# Nanobody replacements against a short-chain dehydrogenase from Bacilli

Target sequence: MMACVHDFGIIDDFTSQKNYEDYTPEKYHCISVDDDIISSLNQNLSIMKTYFHTVKNQKYGLAYCGITIIPPESLAIFYETVTSSKFFRKSDELNELASKIVQAAAEQKYMIHYGV

Starting nanobody (VHH) sequence: QVQLQESGGGLVQAGGSLTLSCAVSGLTPSIKYLGWFRQAPGKEREFVAAIHVILGITYYTDSVKGRFTISRDNAKNTVFLQMNSLKPEDTAVYYCAAIRKIRGLGDLRAGNVDYWGQGTQVTVSS

Folding the sequences together gives this model.
């Protein structure tokens, strides 16, 4: 079994000066979502404003092999993409991700994503 | 059927404050955003503020940031626009709006609005 996963967490102590380079999913209380599921969302996520590693590097969508910083203003598009997936009703992982997005939005926090 | 009814418009002095209300009925799960647009005489209807109906994330046009606040009372299905530090340039008809979805913040524009209210006049005198 090839277990390629994406990790998604919440940054409690976000600072615009930091370059997010370390692989520390535990620090951000990440949950994991299989790459097959995330790949099914990538086209719809390609319009979502994000940052790779630092807010000085504005991008769109998720880094395949890297770190994505997801700002609070993008969480609505992220939530809509996740909850509109045809896999959402039956995917425990997508439901967990949606709950993380709701939490981040309620707390007005950035999310962090680790690619495969 | 989504219905939107604005109230709270009127005449106010520059520097003053005003609260607009929008009573919302018939919301469907497909409506993701509620918001406010405005149209000054001779101008196009422009975006003012929006709120995501589930997440509560708010969006504002630059000219109103720090002065206007959009909020929602879920129990009463009412959307509010608190307008502070009003300027004569804020004079317009204000419309409540409902939008199904956006692909990005550039989609907060009149062409993507699915339902409009009737409008309420706000006049700011100097």
């Amino acid at each position: 079994m090839m277990a390629c996963v994406h990790d998604f967490g919440i940054i409690d102590d976000f600072t615009s000066q930091k370059n997010y380079e370390d692989y520390t999913p535990e620090k951000y209380h990440c949950i994991s979502v299989d790459d097959d599921i995330i790949s099914s969302l990538n086209q719809n996520l390609s319009i979502m404003k994000t940052y790779f590693h630092t807010v000085k590097n504005q991008k769109y969508g998720l880094a395949y092999c890297g770190i994505t910083i997801i700002p609070p203003e993008s969480l609505a598009i992220f939530y809509e993409t996740v909850t509109s997936s045809k896999f959402f009703r039956k995917s425990d992982e997508l439901n967990e991700l949606a709950s993380k997005i709701v939490q981040a939005a309620a707390e007005q926090k950035y999310m962090i994503h680790y690619g495969v | 059927q989504v219905q939107l009814q604005e109230s709270g418009g009127g005449l106010v002095q520059a520097g003053g404050s005003l609260t607009l209300s929008c009573a919302v009925s018939g919301l469907t799960p497909s409506i993701k955003y509620l918001g406010w647009f405005r149209q000054a005489p001779g101008k196009e209807r422009e975006f003012v503020a929006a709120i995501h109906v589930i997440l509560g994330i708010t969006y504002y046009t630059d000219s109103v940031k720090g002065r206007f606040t959009i909020s929602r009372d879920n129990a009463k299905n009412t959307v509010f626009l608190q307008m502070n530090s009003l300027k004569p340039e804020d004079t317009a008809v204000y419309y409540c709006a409902a939008i199904r979805k956006i692909r990005g913040l550039g989609d907060l524009r009149a062409g993507n609005v699915d339902y409009w209210g009737q409008g309420t006049q706000v006049t700011v005198s100097s």

The site lay on the target's helices, around Pro72 to Glu80 and Ile101 to Ala105. The starting binder met it mainly through CDR2 (His52, Ile54, Leu55, Ile57 and Tyr59), with Lys32 contributing from CDR1. Numbering runs sequentially along each chain and follows no antibody scheme.

All structures and outcomes here were computed, not measured, and real binding may differ. Each mutant was built on and compared with the working design, meaning the best one up to that point.

## Leu55Ala

Leu55Ala on the binder was expected to weaken binding greatly. In the starting design, Leu55 lay against the target's Ala76, Tyr79, Val102 and Ala105, a largely hydrophobic patch. The mutant had no reliable pose. Alanine's single methyl group probably could not reach across that patch.

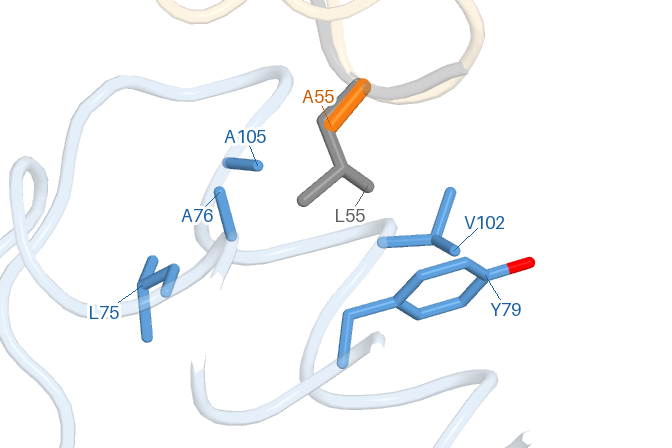
Leu55Ala overlaid on the earlier pose near the target's Tyr79, Val102 and Ala105, with the old side chain gray, the new one orange and target residues blue. Each close-up shows one of several predicted models, with close polar atoms joined by dashes; a bond that most other predictions lack is treated as absent in the text.

## Leu55Trp and Ile102Met

Given Leu55Trp and Ile102Met, the mutant was expected to fall far short of the working design in binding the target. The binder's Ile102, in CDR3, had made no consistent contact, and the mutant could not be placed with confidence. Tryptophan may have been too bulky for leucine's patch, although the two effects could not be separated.

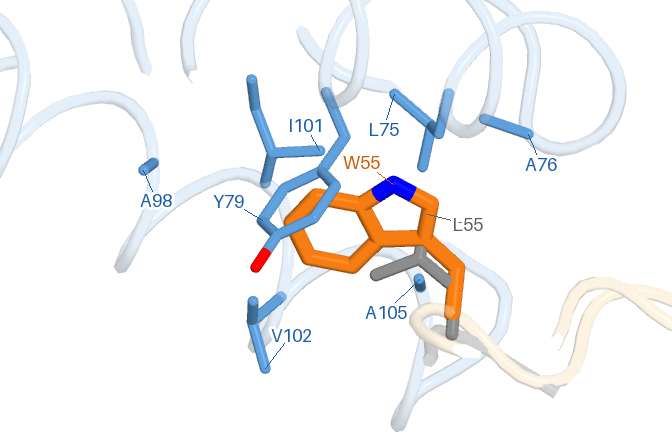
Leu55Trp overlaid on the earlier pose near the target's Tyr79, Ile101, Val102 and Ala105.

## Leu55Phe and Ile57Leu

Leu55Phe with Ile57Leu sent predicted binding far below that of the working design. The binder's Ile57 had rested on the target's Leu75, Ala76 and Ala105, right beside Leu55. No dependable arrangement emerged for the mutant. Both replacements preserved hydrophobicity, which suggested that shape mattered at one or both positions.

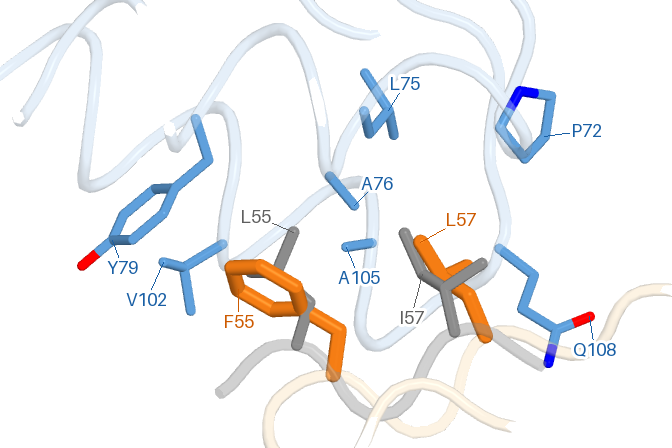
Leu55Phe and Ile57Leu with the target's Leu75, Ala76, Tyr79, Val102 and Ala105.

## Leu55Asn

With Leu55Asn, the binder's modelled hold on the target loosened sharply, and its position became uncertain. Asparagine is close to leucine in size but ends in a polar amide. Burying that group against the target's Val102 and Ala105 would probably cost hydrogen bonds to water with little in return.

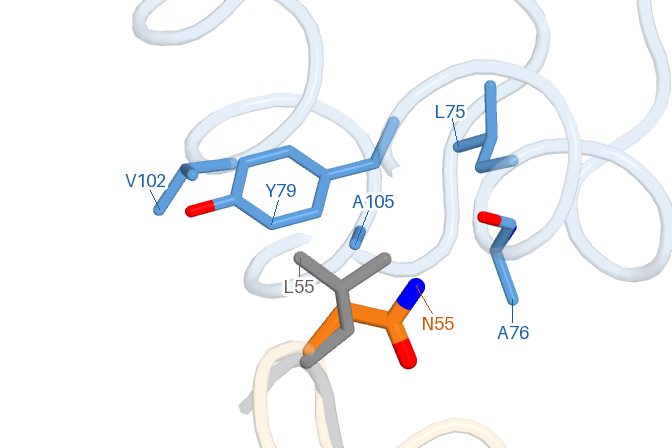
Leu55Asn overlaid on the earlier pose near the target's Ala76, Tyr79, Val102 and Ala105.

## Leu55Met

Predicted affinity for the target after Leu55Met was much reduced, and no trustworthy pose was found. Methionine is hydrophobic and similar in volume to leucine, but unbranched and more flexible. The patch therefore seemed to need leucine's compact, forked end as well as its nonpolar character.

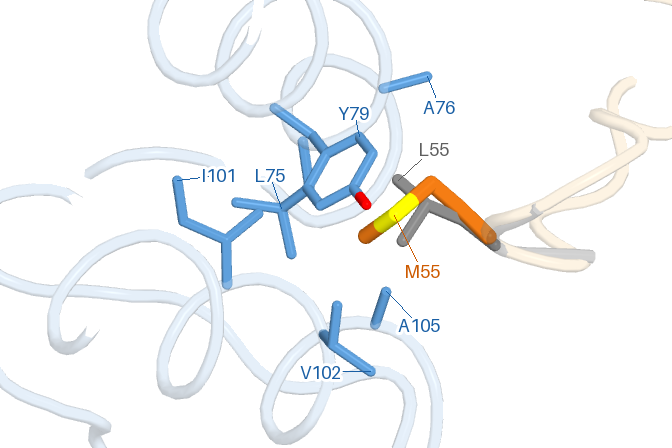
Leu55Met with the target's Tyr79, Ile101, Val102 and Ala105.

## Arg103Tyr and Gly104Tyr

Arg103Tyr and Gly104Tyr together were expected to leave binding about as it was. The original CDR3 residues only grazed the target's Ile47 and Ile77. Both tyrosines settled against Ile47, and the binder's Tyr33 gained contact with the target's Ala76. This extra packing brought no clear predicted benefit, and the pair was not kept.

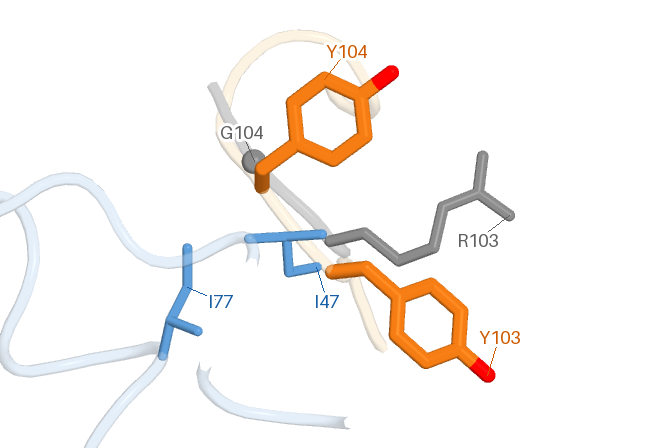
Arg103Tyr and Gly104Tyr with the target's Ile47 and Ile77.

## Leu55Val and Tyr59Trp

Given Leu55Val and Tyr59Trp, the mutant was predicted to bind far less well than the working design. The binder's Tyr59 had lain against the target's Glu73 and hydrogen-bonded to its backbone. The mutant had no well-defined pose. Valine's shorter reach, tryptophan's larger ring or both could have been responsible.

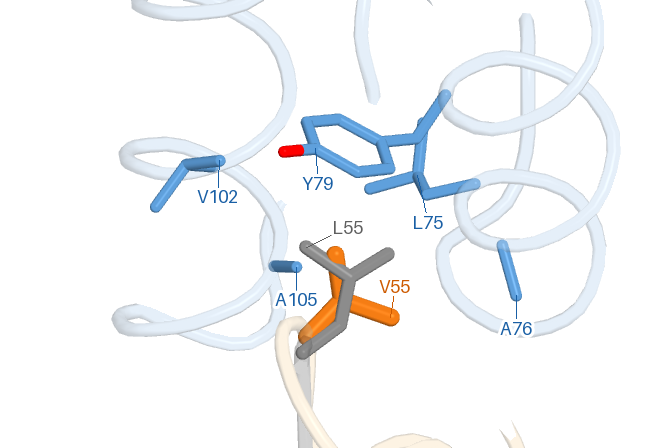
Leu55Val with the target's Ala76, Tyr79, Val102 and Ala105.

## Lys32Arg

Lys32Arg in the binder's CDR1 brought predicted binding down. Lys32 had packed against the target's Glu80 and formed a salt bridge with it, whereas the arginine mutant could not be positioned reliably. Since the positive charge was preserved, arginine's longer reach and broader tip may have fitted less well.

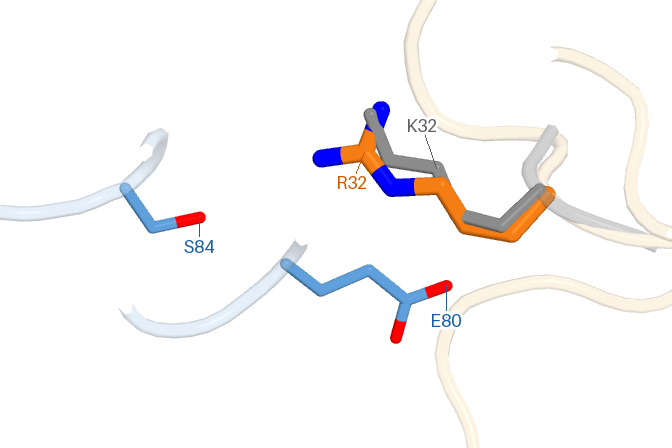
Lys32Arg with the target's Glu80 and Ser84.

## His52Phe

With His52Phe, the binder's predicted hold on the target tightened. His52 had contacted the target's Ala76 and hydrogen-bonded to Glu80. Phenylalanine gave up that bond but packed against Ala76, Tyr79 and Glu80, while the binder's Leu55 lost its contact with Ala76. Broader coverage by a more hydrophobic ring apparently outweighed those losses. This mutant became the working design.

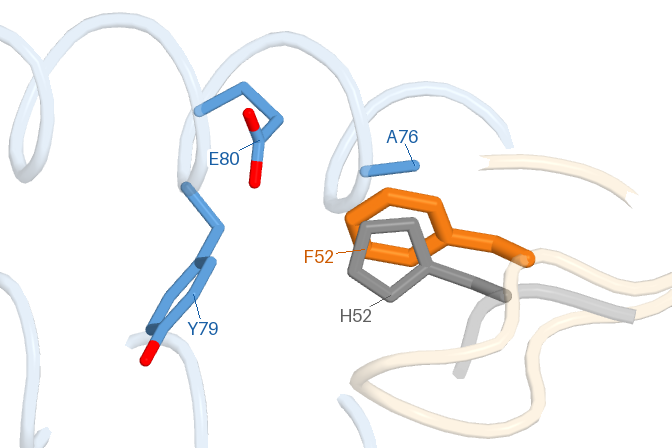
His52Phe with the target's Ala76, Tyr79 and Glu80.

## Phe52Met

Computed affinity after Phe52Met was greatly reduced. The ring's packing against the target's Ala76, Tyr79 and Glu80 gave way to an uncertain pose. Histidine and phenylalanine had both supported a defined interface, so a flat, rigid ring seemed to matter more than hydrophobicity alone.

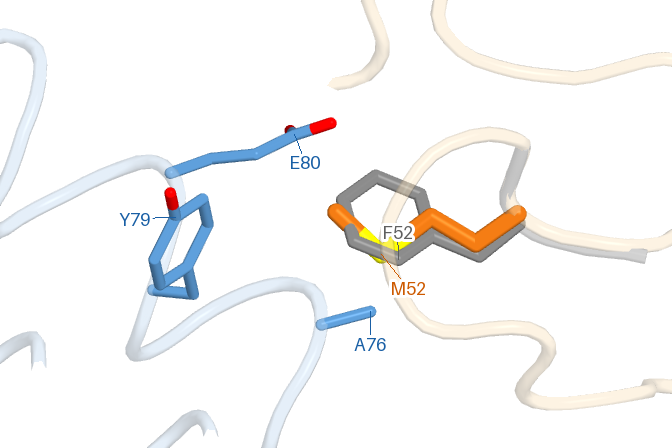
Phe52Met with the target's Ala76, Tyr79 and Glu80.

## Tyr59Phe

Tyr59Phe was expected to weaken binding. The ring still lay against the target's Glu73, but the hydrogen bond to that residue's backbone disappeared with the hydroxyl. The binder also lost the salt bridge from Lys32 to the target's Glu80, and a contact between its Leu105 and Glu73. The hydroxyl may have helped to set the orientation of the whole binder.

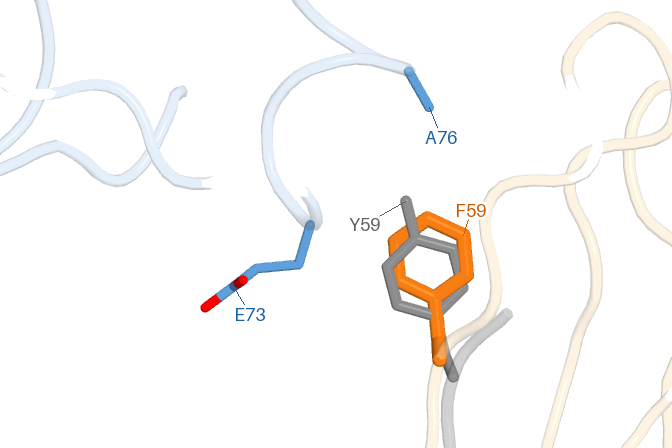
Tyr59Phe with the target's Glu73 and Ala76.

## Tyr59Met

Given Tyr59Met, the mutant was expected to trail the working design by a wide margin in binding. No credible pose was obtained. Methionine offered neither tyrosine's flat face for the target's Glu73 side chain nor a donor for its backbone, which plausibly made it more costly than phenylalanine.

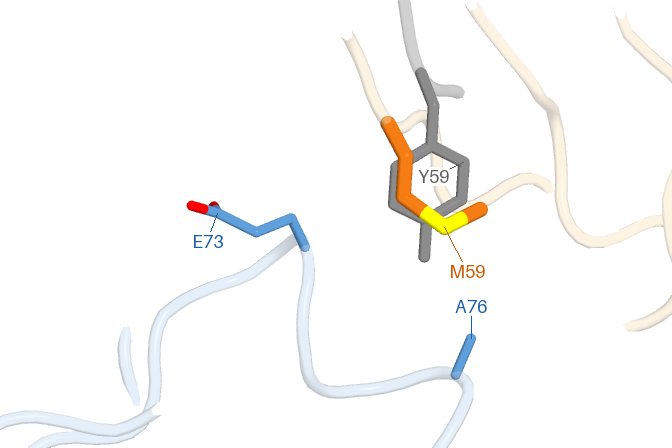
Tyr59Met with the target's Glu73 and Ala76.

## Tyr33Arg

Tyr33Arg on the binder lowered predicted binding steeply and left the pose unresolved. This CDR1 tyrosine had only brushed the target's Ala76, so its contacts did not explain so large a loss. It may have supported the neighbouring loops, or a charge may have been poorly tolerated near the hydrophobic patch.

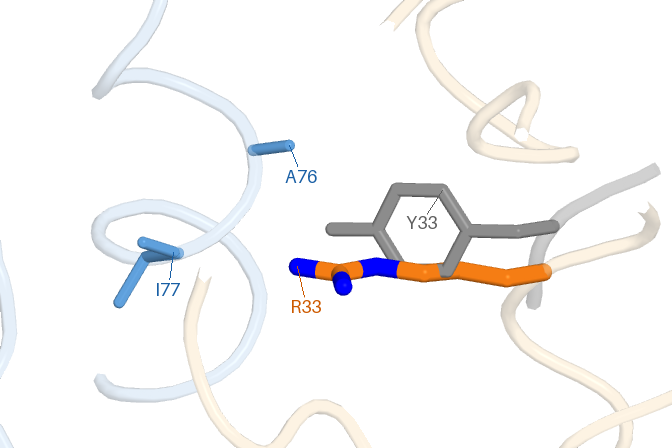
Tyr33Arg with the target's Ala76 and Ile77.

## Tyr59Ser

With Tyr59Ser, the modelled hold on the target became much looser, and the binder had no dependable placement. Serine retained a hydroxyl, but on a far shorter side chain. It probably could neither cover the target's Glu73 nor present that hydroxyl where tyrosine had.

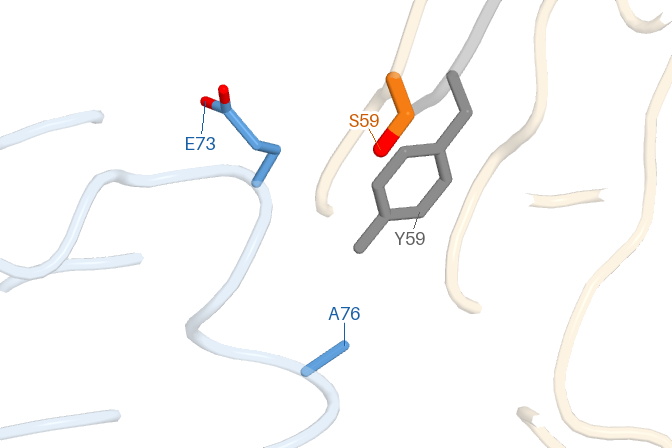
Tyr59Ser with the target's Glu73 and Ala76.

## Ile102Val and Arg103Gly

Predicted affinity after Ile102Val and Arg103Gly was improved. Where the binder's Ile102 had lacked a stable contact, its new valine packed against the target's Ala76, Ile77 and Glu80. Position 103 stayed peripheral, trading a light touch on the target's Ile47 for one on Ile77, and the binder's Leu105 left Glu73.

Glycine's flexibility may have let CDR3 bring the smaller valine onto the helix, but neither replacement was tested alone. Both joined Phe52 in the working design.

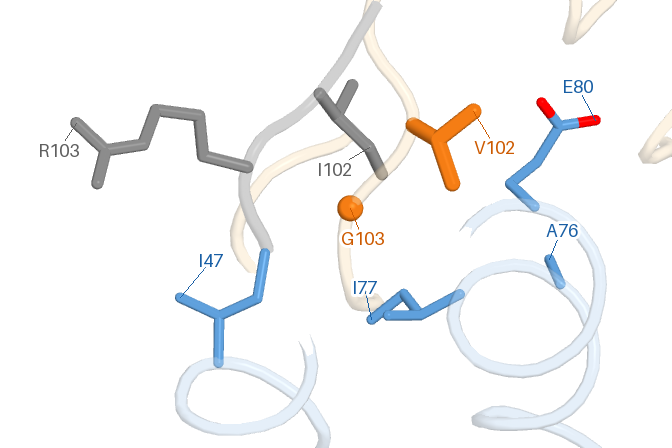
Ile102Val and Arg103Gly with the target's Ile47, Ala76, Ile77 and Glu80.

## Ile57Val

Ile57Val was expected to weaken binding severely. Isoleucine had packed against the target's Leu75, Ala76 and Ala105, while valine only skimmed Pro72, Glu73 and Ala105. The side chain was just one carbon smaller, but that carbon seemed necessary to reach the hydrophobic surface.

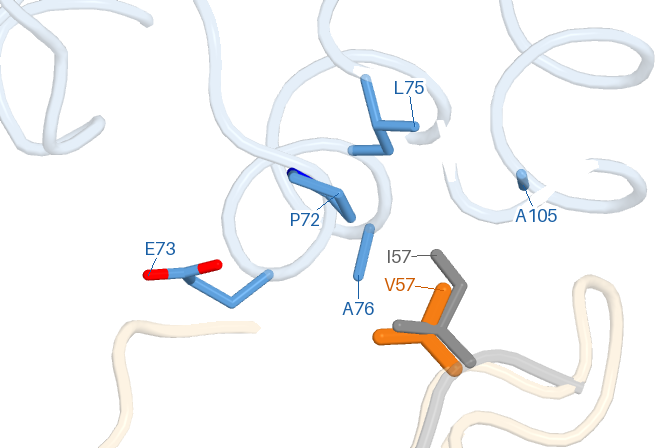
Ile57Val with the target's Pro72, Glu73, Leu75, Ala76 and Ala105.

## Phe52Tyr

Given Phe52Tyr, the mutant was expected to surpass the working design in binding the target. By this stage Phe52 rested on the target's Ala76 and Glu80. Tyrosine kept those contacts and added a hydrogen bond to Glu80, apparently combining phenylalanine's packing with a polar link like the one histidine had made. Tyr52 was carried into the working design.

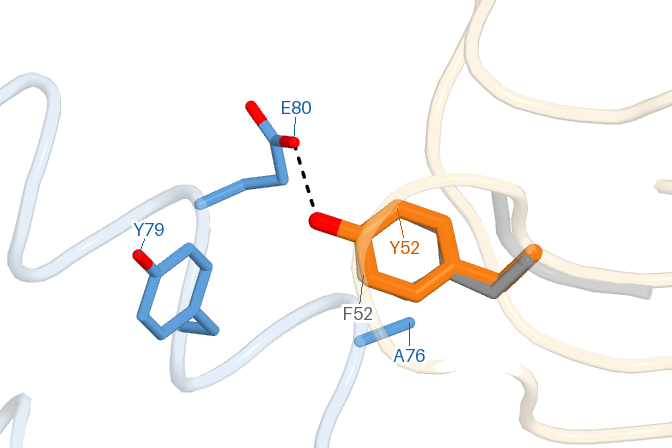
Phe52Tyr with the target's Ala76, Tyr79 and Glu80.

## Tyr59Asn

Tyr59Asn on the binder left predicted binding far below that of the working design. Asparagine still hydrogen-bonded to the backbone of the target's Glu73 but no longer packed against that residue, and the binder's Leu55 lost contact with the target's Val102. Taken with Tyr59Phe, this suggested that the position needed both the ring and the hydrogen bond.

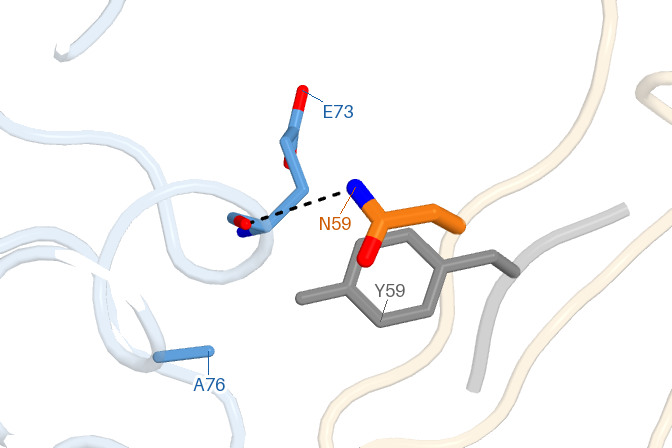
Tyr59Asn with the target's Glu73 and Ala76.

## The final design and what the target favored

The best design overall carried His52Tyr, Ile102Val and Arg103Gly. It was predicted to bind far better than the starting nanobody, with a confidently modelled interface.

Final sequence: QVQLQESGGGLVQAGGSLTLSCAVSGLTPSIKYLGWFRQAPGKEREFVAAIYVILGITYYTDSVKGRFTISRDNAKNTVFLQMNSLKPEDTAVYYCAAIRKVGGLGDLRAGNVDYWGQGTQVTVSS

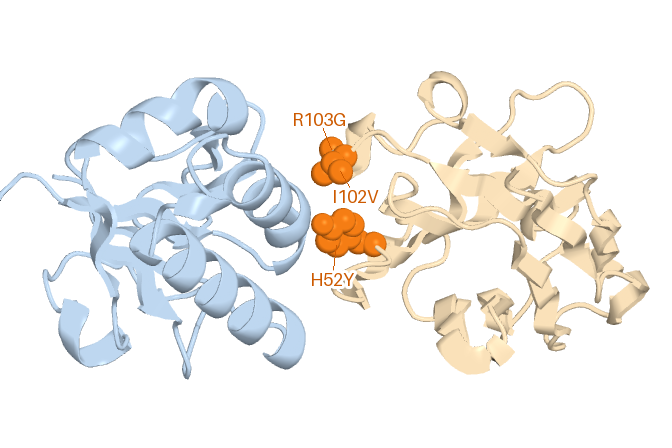
The whole final complex, with the target pale blue, the binder pale orange and the side chains that differ from the start as orange spheres.

The predictions favored a closely fitted hydrophobic centre in CDR2. The binder's Leu55 covered the target's Tyr79, Val102 and Ala105, and its Ile57 covered Leu75, Ala76 and Ala105. The binder's Ile54 also lay against Tyr79 but was never varied.

Around that centre, the predictions favored side chains that both packed and made a polar link: Tyr52 and Lys32 at the target's Glu80, and Tyr59 at Glu73. In CDR3 they favored valine at 102, resting on the target's Ala76, Ile77 and Glu80, together with glycine at 103. Tyrosines at 103 and 104 offered no clear gain.

The changes to avoid, on these predictions, were replacing Leu55, shortening Ile57, removing the ring at 52, giving up either the ring or the hydroxyl at 59, and putting arginine at 32 or 33. Even conservative replacements could be costly, so this surface appeared to select for side-chain shape as much as for chemical class.